The target is a viral YlbF family regulator, or possibly one domain of it. Its binding site is mostly helical and mixes aliphatic and aromatic side chains with glutamines and acidic residues.

Target sequence: MEQNNELKTKLISEYVDQYSQEYIDSQVETEMMILETFEQLMSEYHKNSKEYKNAKNEYDKQVKVLEYFKSNSFAELYKEQYKKEMEALSLEQVQYLIMQQELIFKVKDISKNMTTMIVDLAENISGEQKLSA

The starting design is a 76-residue minibinder with two helices: DEEQEILFAIPFVFRSIQRNIRKLQRKLLADARSGGPSPRARRKIRRVRRRIDDLLEDLAFLVRRLARRRRRRRRR

Every structure and effect on binding described here comes from computation, not experiment. Each variant is built on the best design so far, called the baseline, and is compared with it. Its edits carry forward only if it becomes the new baseline.

Problem: Arg49, on the binder's second helix, grazes the target's Lys106 and Ile110. What would you expect R49A to do to binding strength, if anything?

Solution: Weaken it, according to the prediction. The variant has no reliable placement on the target, so its contacts cannot be read. The long arginine may contribute more than its light contact suggests.

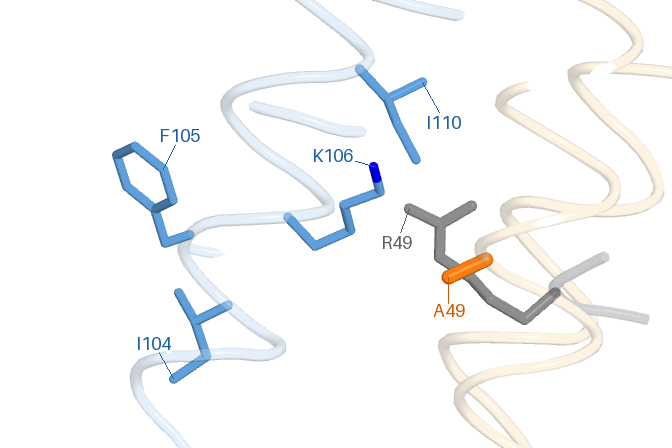
R49A is shown with the old side chain in gray, the new one in orange, and target residues Ile104, Phe105, Lys106 and Ile110 in blue. Each close-up shows one of several predicted models, with close polar atoms joined by dashes; some don't hold up in repeat predictions, and the text doesn't count them.

Problem: Binder Ile45, also on the second helix, makes no lasting contact with the target. Is binding worse or better with I45V?

Solution: It is predicted to be worse, and the binding mode becomes uncertain. Valine is just one carbon smaller, and the contacts do not explain the loss.

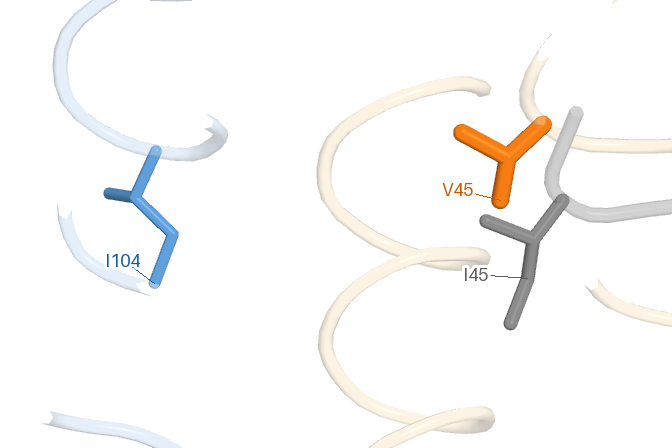
I45V is shown beside the target's Ile104.

Problem: On the binder's second helix, Ile45 lacks a steady partner, while Leu59 rests against the target's Met117. Are I45Q and L59M together predicted to give weaker binding?

Solution: Yes, the predicted binding is much weaker, and no dependable complex emerges. A polar group at 45 or a more flexible chain at 59 could disturb packing, but their effects cannot be separated.

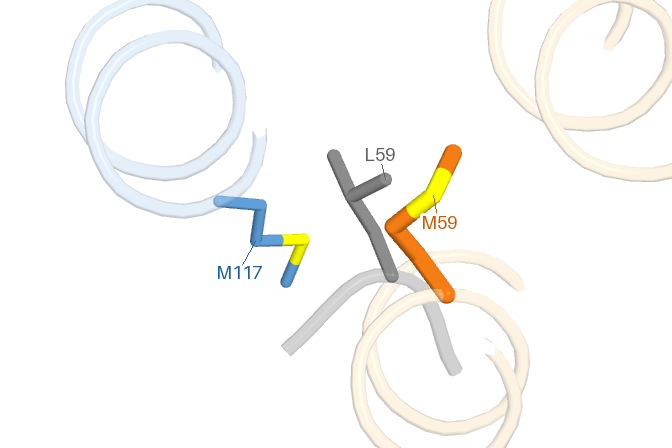
L59M is shown with the target's Met117.

Problem: Binder Arg49 brushes the target's Lys106 and Ile110, and binder Ala67, farther along the second helix, lies against the target's Asn124. Good or bad for binding: R49W with A67K?

Solution: Very bad, as computed, with the binder's position left in doubt. Both edits add bulk, as a rigid ring or a long charged chain, and either might fit poorly.

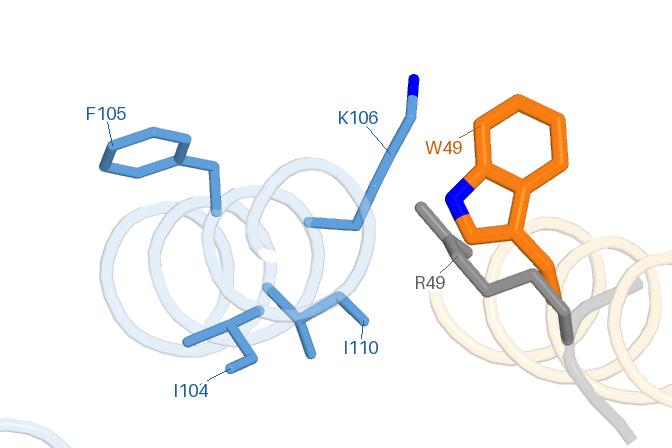
R49W is shown with target residues Ile104, Phe105, Lys106 and Ile110.

Problem: Pro11, on the binder's first helix, nestles among the target's Ile34, Thr37 and Phe38, while binder Arg49 skims the target's Lys106 and Ile110. What is the binding outcome of P11Y with R49L?

Solution: A large predicted reduction, with no trustworthy bound structure. Tyrosine may crowd a space suited to compact proline, though the loss of Arg49 could also be responsible.

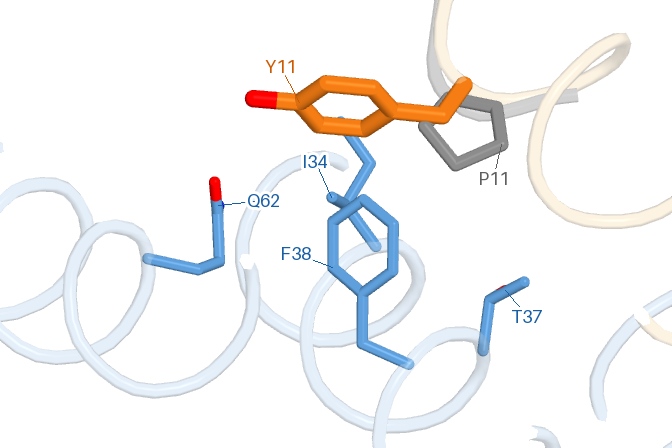
P11Y is laid onto the earlier design's pose, with target residues Ile34, Thr37, Phe38 and Gln62.

Problem: Arg15, on the binder's first helix, hydrogen bonds to the target's Gln62, and Leu66, on its second, just reaches the target's Leu121. How would you expect R15S with L66A to affect binding?

Solution: They probably weaken it greatly, as the model has it, and the new contacts are unresolved. Serine is likely too short to reach Gln62, and alanine gives up nonpolar surface, but neither edit is tested alone.

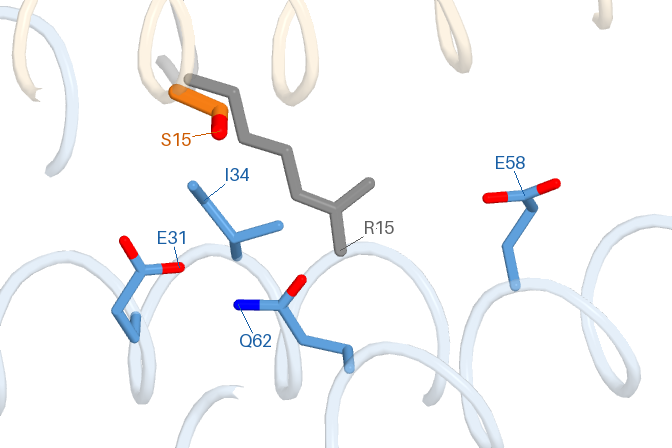
R15S is shown with target residues Glu31, Ile34, Glu58 and Gln62.

Problem: On the binder's first helix, Leu24 has no consistent target contact, while Gln25 hydrogen bonds to the target's Tyr19 and Tyr78. Is binding worse or better with L24M and Q25M?

Solution: Worse, by prediction, and the binder cannot be placed with assurance. Methionine cannot reproduce the hydrogen bonds of glutamine's amide, a plausible cost, although L24M may contribute too.

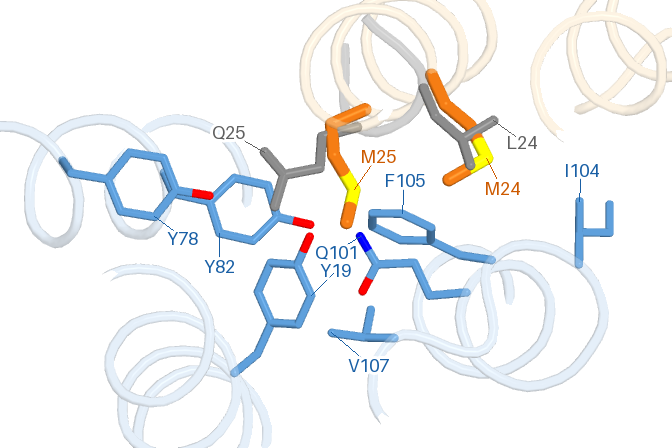
Q25M and L24M are overlaid on the earlier design's pose, with target residues including Tyr19, Tyr78, Tyr82 and Phe105.

Problem: Binder Arg15 donates a hydrogen bond to the target's Gln62. Is the R15Y variant predicted to bind less well than the baseline?

Solution: Yes, it is predicted to bind far more weakly, with no clear bound arrangement. Taken with the serine variant, this suggests that the position favors arginine's reach and positive charge, which a hydroxyl group does not replace.

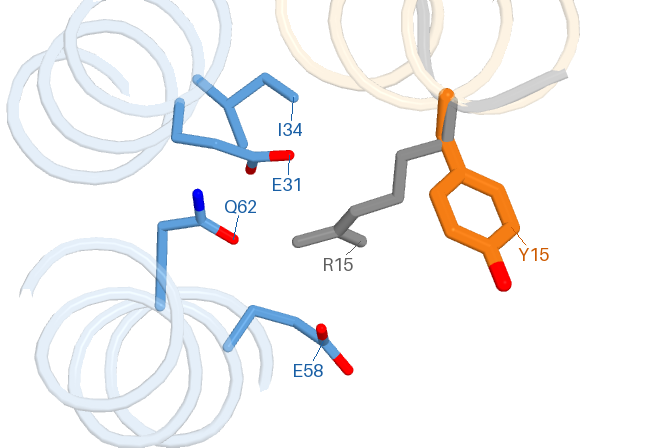
R15Y is laid onto the earlier design's pose, with target residues Glu31, Ile34, Glu58 and Gln62.

Problem: Neither Leu24 on the binder's first helix nor Arg73 on its second keeps steady contact with the target. Good or bad for binding: L24F with R73M?

Solution: Bad, in the computed comparison, and the complex is poorly defined. The pair adds an aromatic ring and removes a charge, but the contacts offer no explanation.

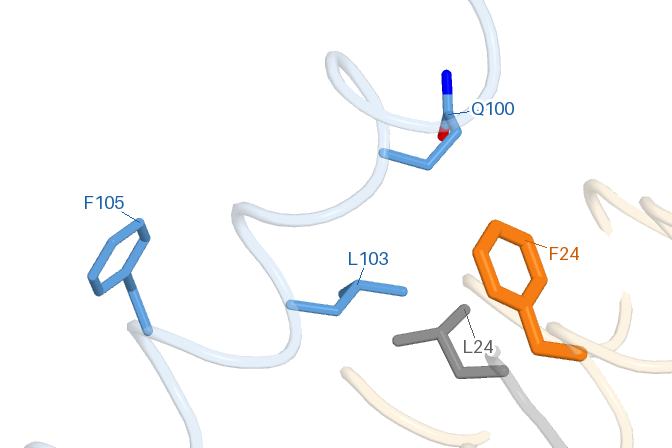
L24F is shown with target residues Gln100, Leu103 and Phe105.

Problem: Asp31, late in the binder's first helix, leans on the target's Tyr96 and hydrogen bonds to it. What is the binding outcome of D31H?

Solution: A steep drop in predicted binding, without a reliable structure to inspect. Histidine's ring may be too bulky, or present its polar atoms at an unsuitable angle, for this short-range contact.

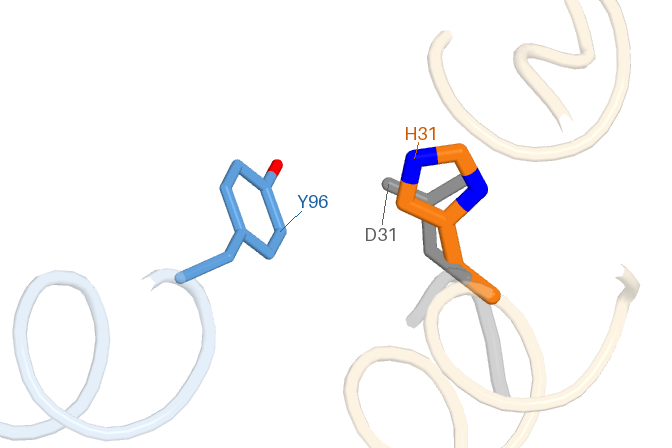
D31H is shown beside the target's Tyr96.

Problem: On the binder's first helix, Phe8 presses against the target's Phe38 and Leu41. Binder Gln18 touches and hydrogen bonds to the target's Gln27 and Thr30. What would you expect F8N with Q18T to do to binding?

Solution: They are predicted to weaken it, and the bound geometry is unclear. Both replacements are shorter and may not reach the target, and threonine is less comfortable in a helix. Either edit could account for the loss.

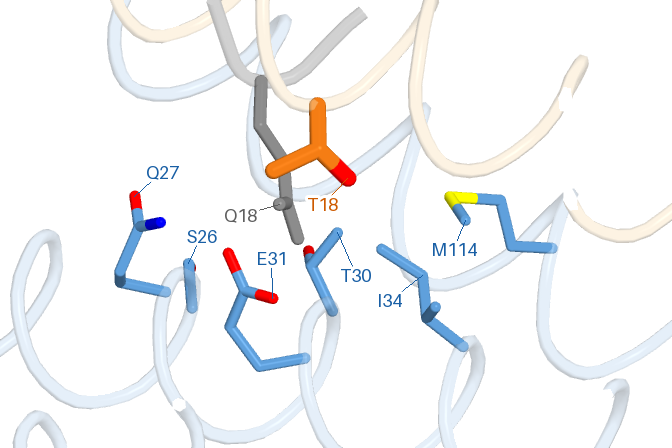
Q18T is shown with target residues including Ser26, Gln27, Thr30 and Glu31.

Problem: The ring of binder Phe8 lies against the target's Phe38 and Leu41. Is binding worse or better with F8R?

Solution: Far better, as predicted, and this variant becomes the baseline. Arg8 gives up Phe38 but stays against Leu41 and hydrogen bonds to the target's Tyr45. The target's Gln40 also gains packing from binder Leu7 and a hydrogen bond from binder Arg70. Arginine probably suits this spot because its hydrocarbon stem covers the leucine while its polar tip reaches the tyrosine.

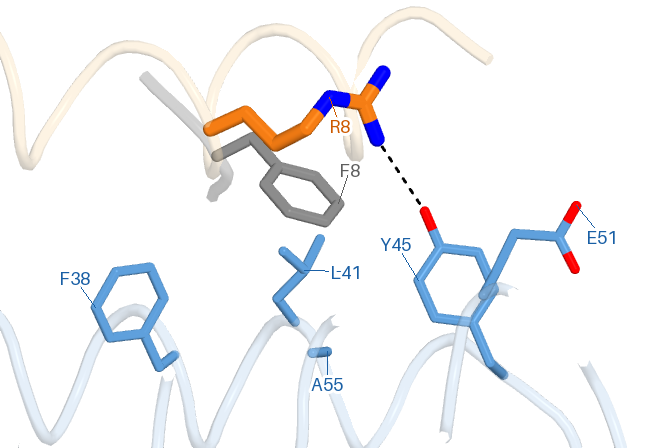
F8R is shown with target residues including Phe38, Leu41, Tyr45 and Glu51.

Problem: In the F8R baseline, Pro37 in the binder's loop rests on the target's Tyr96, and binder Val63 on the second helix meets the target's Leu121. Would P37I and V63M together be expected to give weaker binding?

Solution: Yes, a large loss is predicted, and the binder's placement becomes unreliable. Removing proline may loosen the loop, or the longer methionine may crowd the interface.

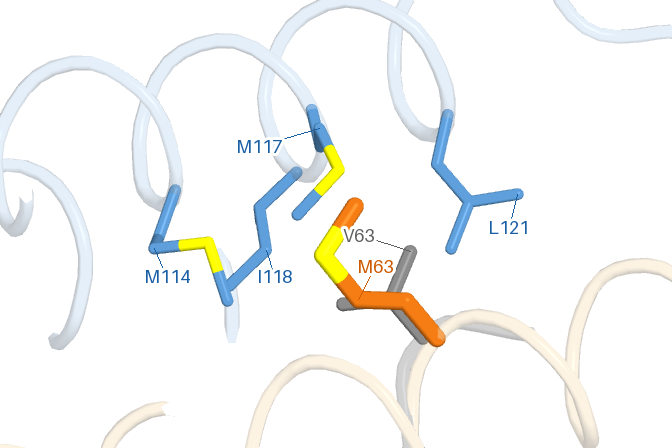
V63M is overlaid on the earlier design's pose, with target residues Met114, Met117, Ile118 and Leu121.

Problem: On the first helix, binder Phe14 contacts the target's Thr30, Met33, Ile34 and Ile118, and binder Ile21 contacts the target's Tyr23. Good or bad for binding: F14L with I21Q?

Solution: Good, by prediction, so both edits join F8R in the baseline. Leu14 keeps all of phenylalanine's partners except Ile118. Gln21 hydrogen bonds to the target's Ser26 and lies against its Phe105 and Ile110.

Elsewhere, binder Arg15 gains a salt bridge to target Glu31, and binder Leu59 reaches target Met33. Binder Gln25 trades a hydrogen bond with target Tyr78 for one with target Gln101, while binder Gln18 loses its packing against target Gln27. A smaller hydrophobic group and an added amide may let the helix settle more favorably, but the gain belongs to the pair.

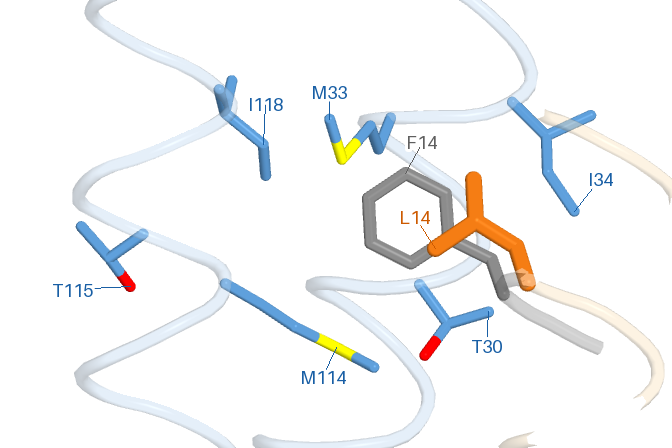
F14L is shown with target residues including Thr30, Met33, Ile34 and Ile118.

Problem: Binder Gln18 now hydrogen bonds to the target's Gln27 and Glu31 and rests on its Thr30. Binder Asp31 hydrogen bonds to the target's Tyr96 and Gln100, also leaning on that tyrosine. What is the binding outcome of Q18A with D31N?

Solution: A large computed reduction. Ala18 only grazes its three former partners, and Asn31 keeps just the bond to Tyr96. The binder loses Arg15's salt bridge, Gln21's contact with target Ile110 and Leu28's with target Phe105. New contacts from binder Arg15 to target Phe38, and from binder Arg22 to target Tyr23 and Gln27, apparently do not compensate. A disrupted polar network is a likely cause, though this variant alone cannot apportion the loss.

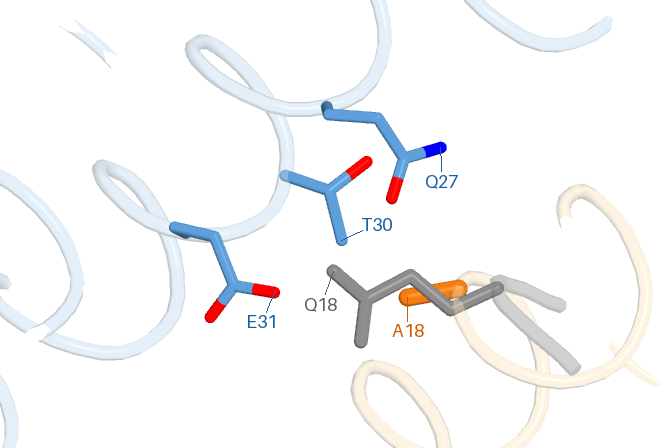
Q18A is shown with target residues Gln27, Thr30 and Glu31.

Problem: Ser16, on the binder's first helix, has no regular partner on the target. What would you expect S16A to do to binding strength, if anything?

Solution: Probably nothing, as modelled, so the baseline stays. Ala16 likewise makes no lasting contact, which may explain the tolerance. Binder Asp31 loses its hydrogen bond to target Gln100 at no evident cost.

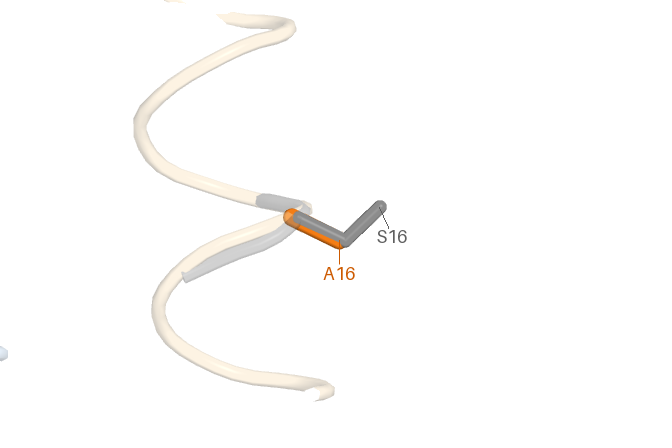
S16A is shown with no target residue close enough to be drawn.

Problem: In the current baseline, binder Ile45 sits against the target's Ile104. Is binding worse or better with I45V here?

Solution: Neither; predicted binding is about unchanged, and the edit is not kept. Val45 loses that contact, and binder Arg49 loses its hydrogen bond to the backbone of target Ile104. Binder Gln25 switches from target Gln101 back to Tyr78, and binder Asp31 lets go of target Gln100. The same edit is unfavorable in the starting design, so the revised interface may absorb small losses more readily.

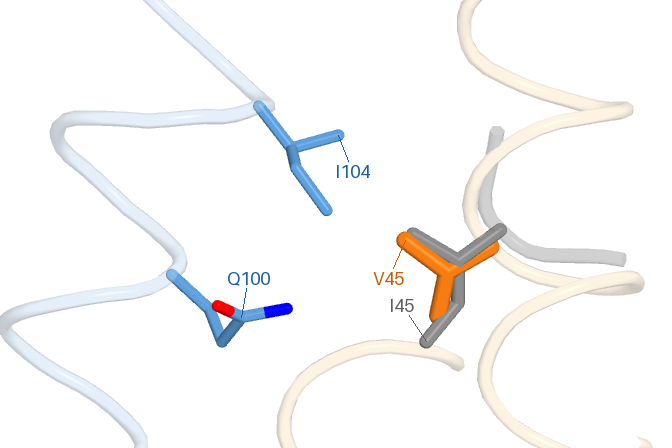
I45V is shown with target residues Gln100 and Ile104.

Problem: Binder Asp31 lies against the target's Tyr96 and hydrogen bonds to both it and target Gln100. Would the D31N variant be expected to bind less well than the baseline?

Solution: No, comparable binding is predicted, and the baseline stands. Asn31 retains only the hydrogen bond to Tyr96. Binder Gln21 and Leu24 lose contact with target Phe105, and binder Gln25 loses its bond to target Gln101. Asparagine, unlike histidine, closely matches aspartate's shape, so size and polarity seem to matter more here than charge. This also points to Q18A, alone or in concert with D31N, as the source of that pair's large loss.

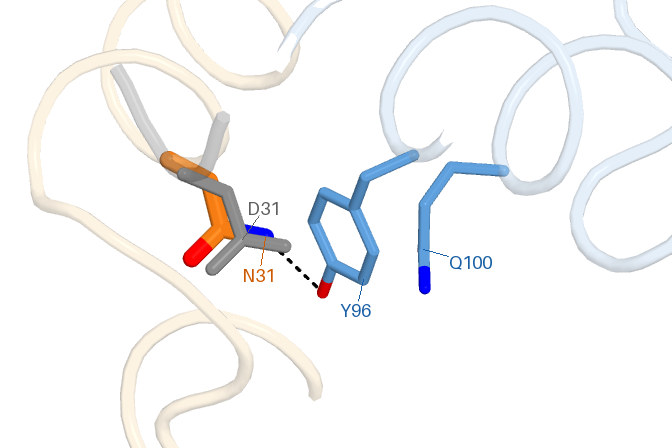
D31N is shown with target residues Tyr96 and Gln100.

Problem: Gln4, near the start of the binder's first helix, rests against the target's Glu44 and Tyr45. Good or bad for binding: Q4A?

Solution: Neither good nor bad in the prediction, so Gln4 stays. Ala4 makes only glancing contact with the target's Leu41 and Tyr45, and binder Asp31 again loses its bond to target Gln100. Glutamine's packing at this edge of the interface appears dispensable.

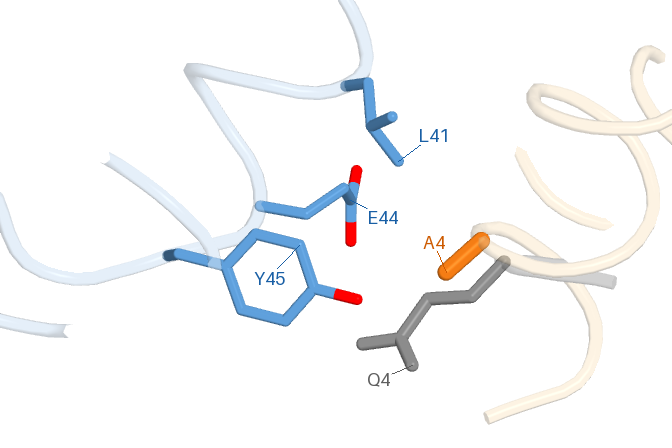
Q4A is shown with target residues Leu41, Glu44 and Tyr45.

The best design overall carries F8R, F14L and I21Q, and it is predicted to bind far better than the starting design, with a confidently modelled interface.

Final sequence: DEEQEILRAIPFVLRSIQRNQRKLQRKLLADARSGGPSPRARRKIRRVRRRIDDLLEDLAFLVRRLARRRRRRRRR

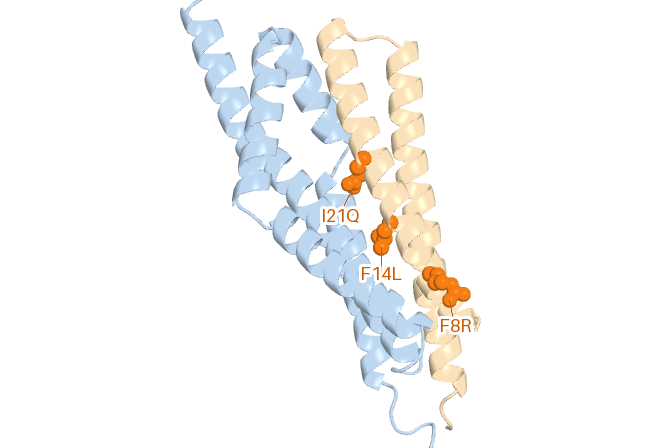
The whole final complex is shown with the target in pale blue, the binder in pale orange, and the side chains changed by F8R, F14L and I21Q as orange spheres.

The predictions favor a first helix that interleaves compact hydrophobic residues with long polar ones. Binder Leu7, Pro11 and Leu14 cover the target helix from Thr30 to Leu41. Position 8 does best with arginine, which combines packing with a hydrogen bond to target Tyr45. Binder Arg15 and Gln18 supply the reach and polarity to engage target Gln27, Glu31 and Gln62. Glutamine at 21, favored together with leucine at 14, adds a bond to target Ser26, while binder Gln25 bonds to target Tyr82 and Gln101. Position 31 suits a short polar side chain, aspartate or asparagine, facing target Tyr96.

On the second helix, the predictions favor keeping Arg49, which bonds to the backbone of target Ile104 and Phe105. Aliphatic residues at binder positions 52, 56 and 59 cover target Ile110, Met117 and Met33. Alanine at 4 or 16, or valine at 45, is tolerated in the final design without a predicted gain.

The changes to avoid are tyrosine at 15, histidine at 31, alanine at 49 and, most likely, a shortened side chain at 18. Extra bulk at 11, 63 or 67, and the loss of binder Gln25 or Pro37, also call for caution, although their predicted penalties come only from paired edits.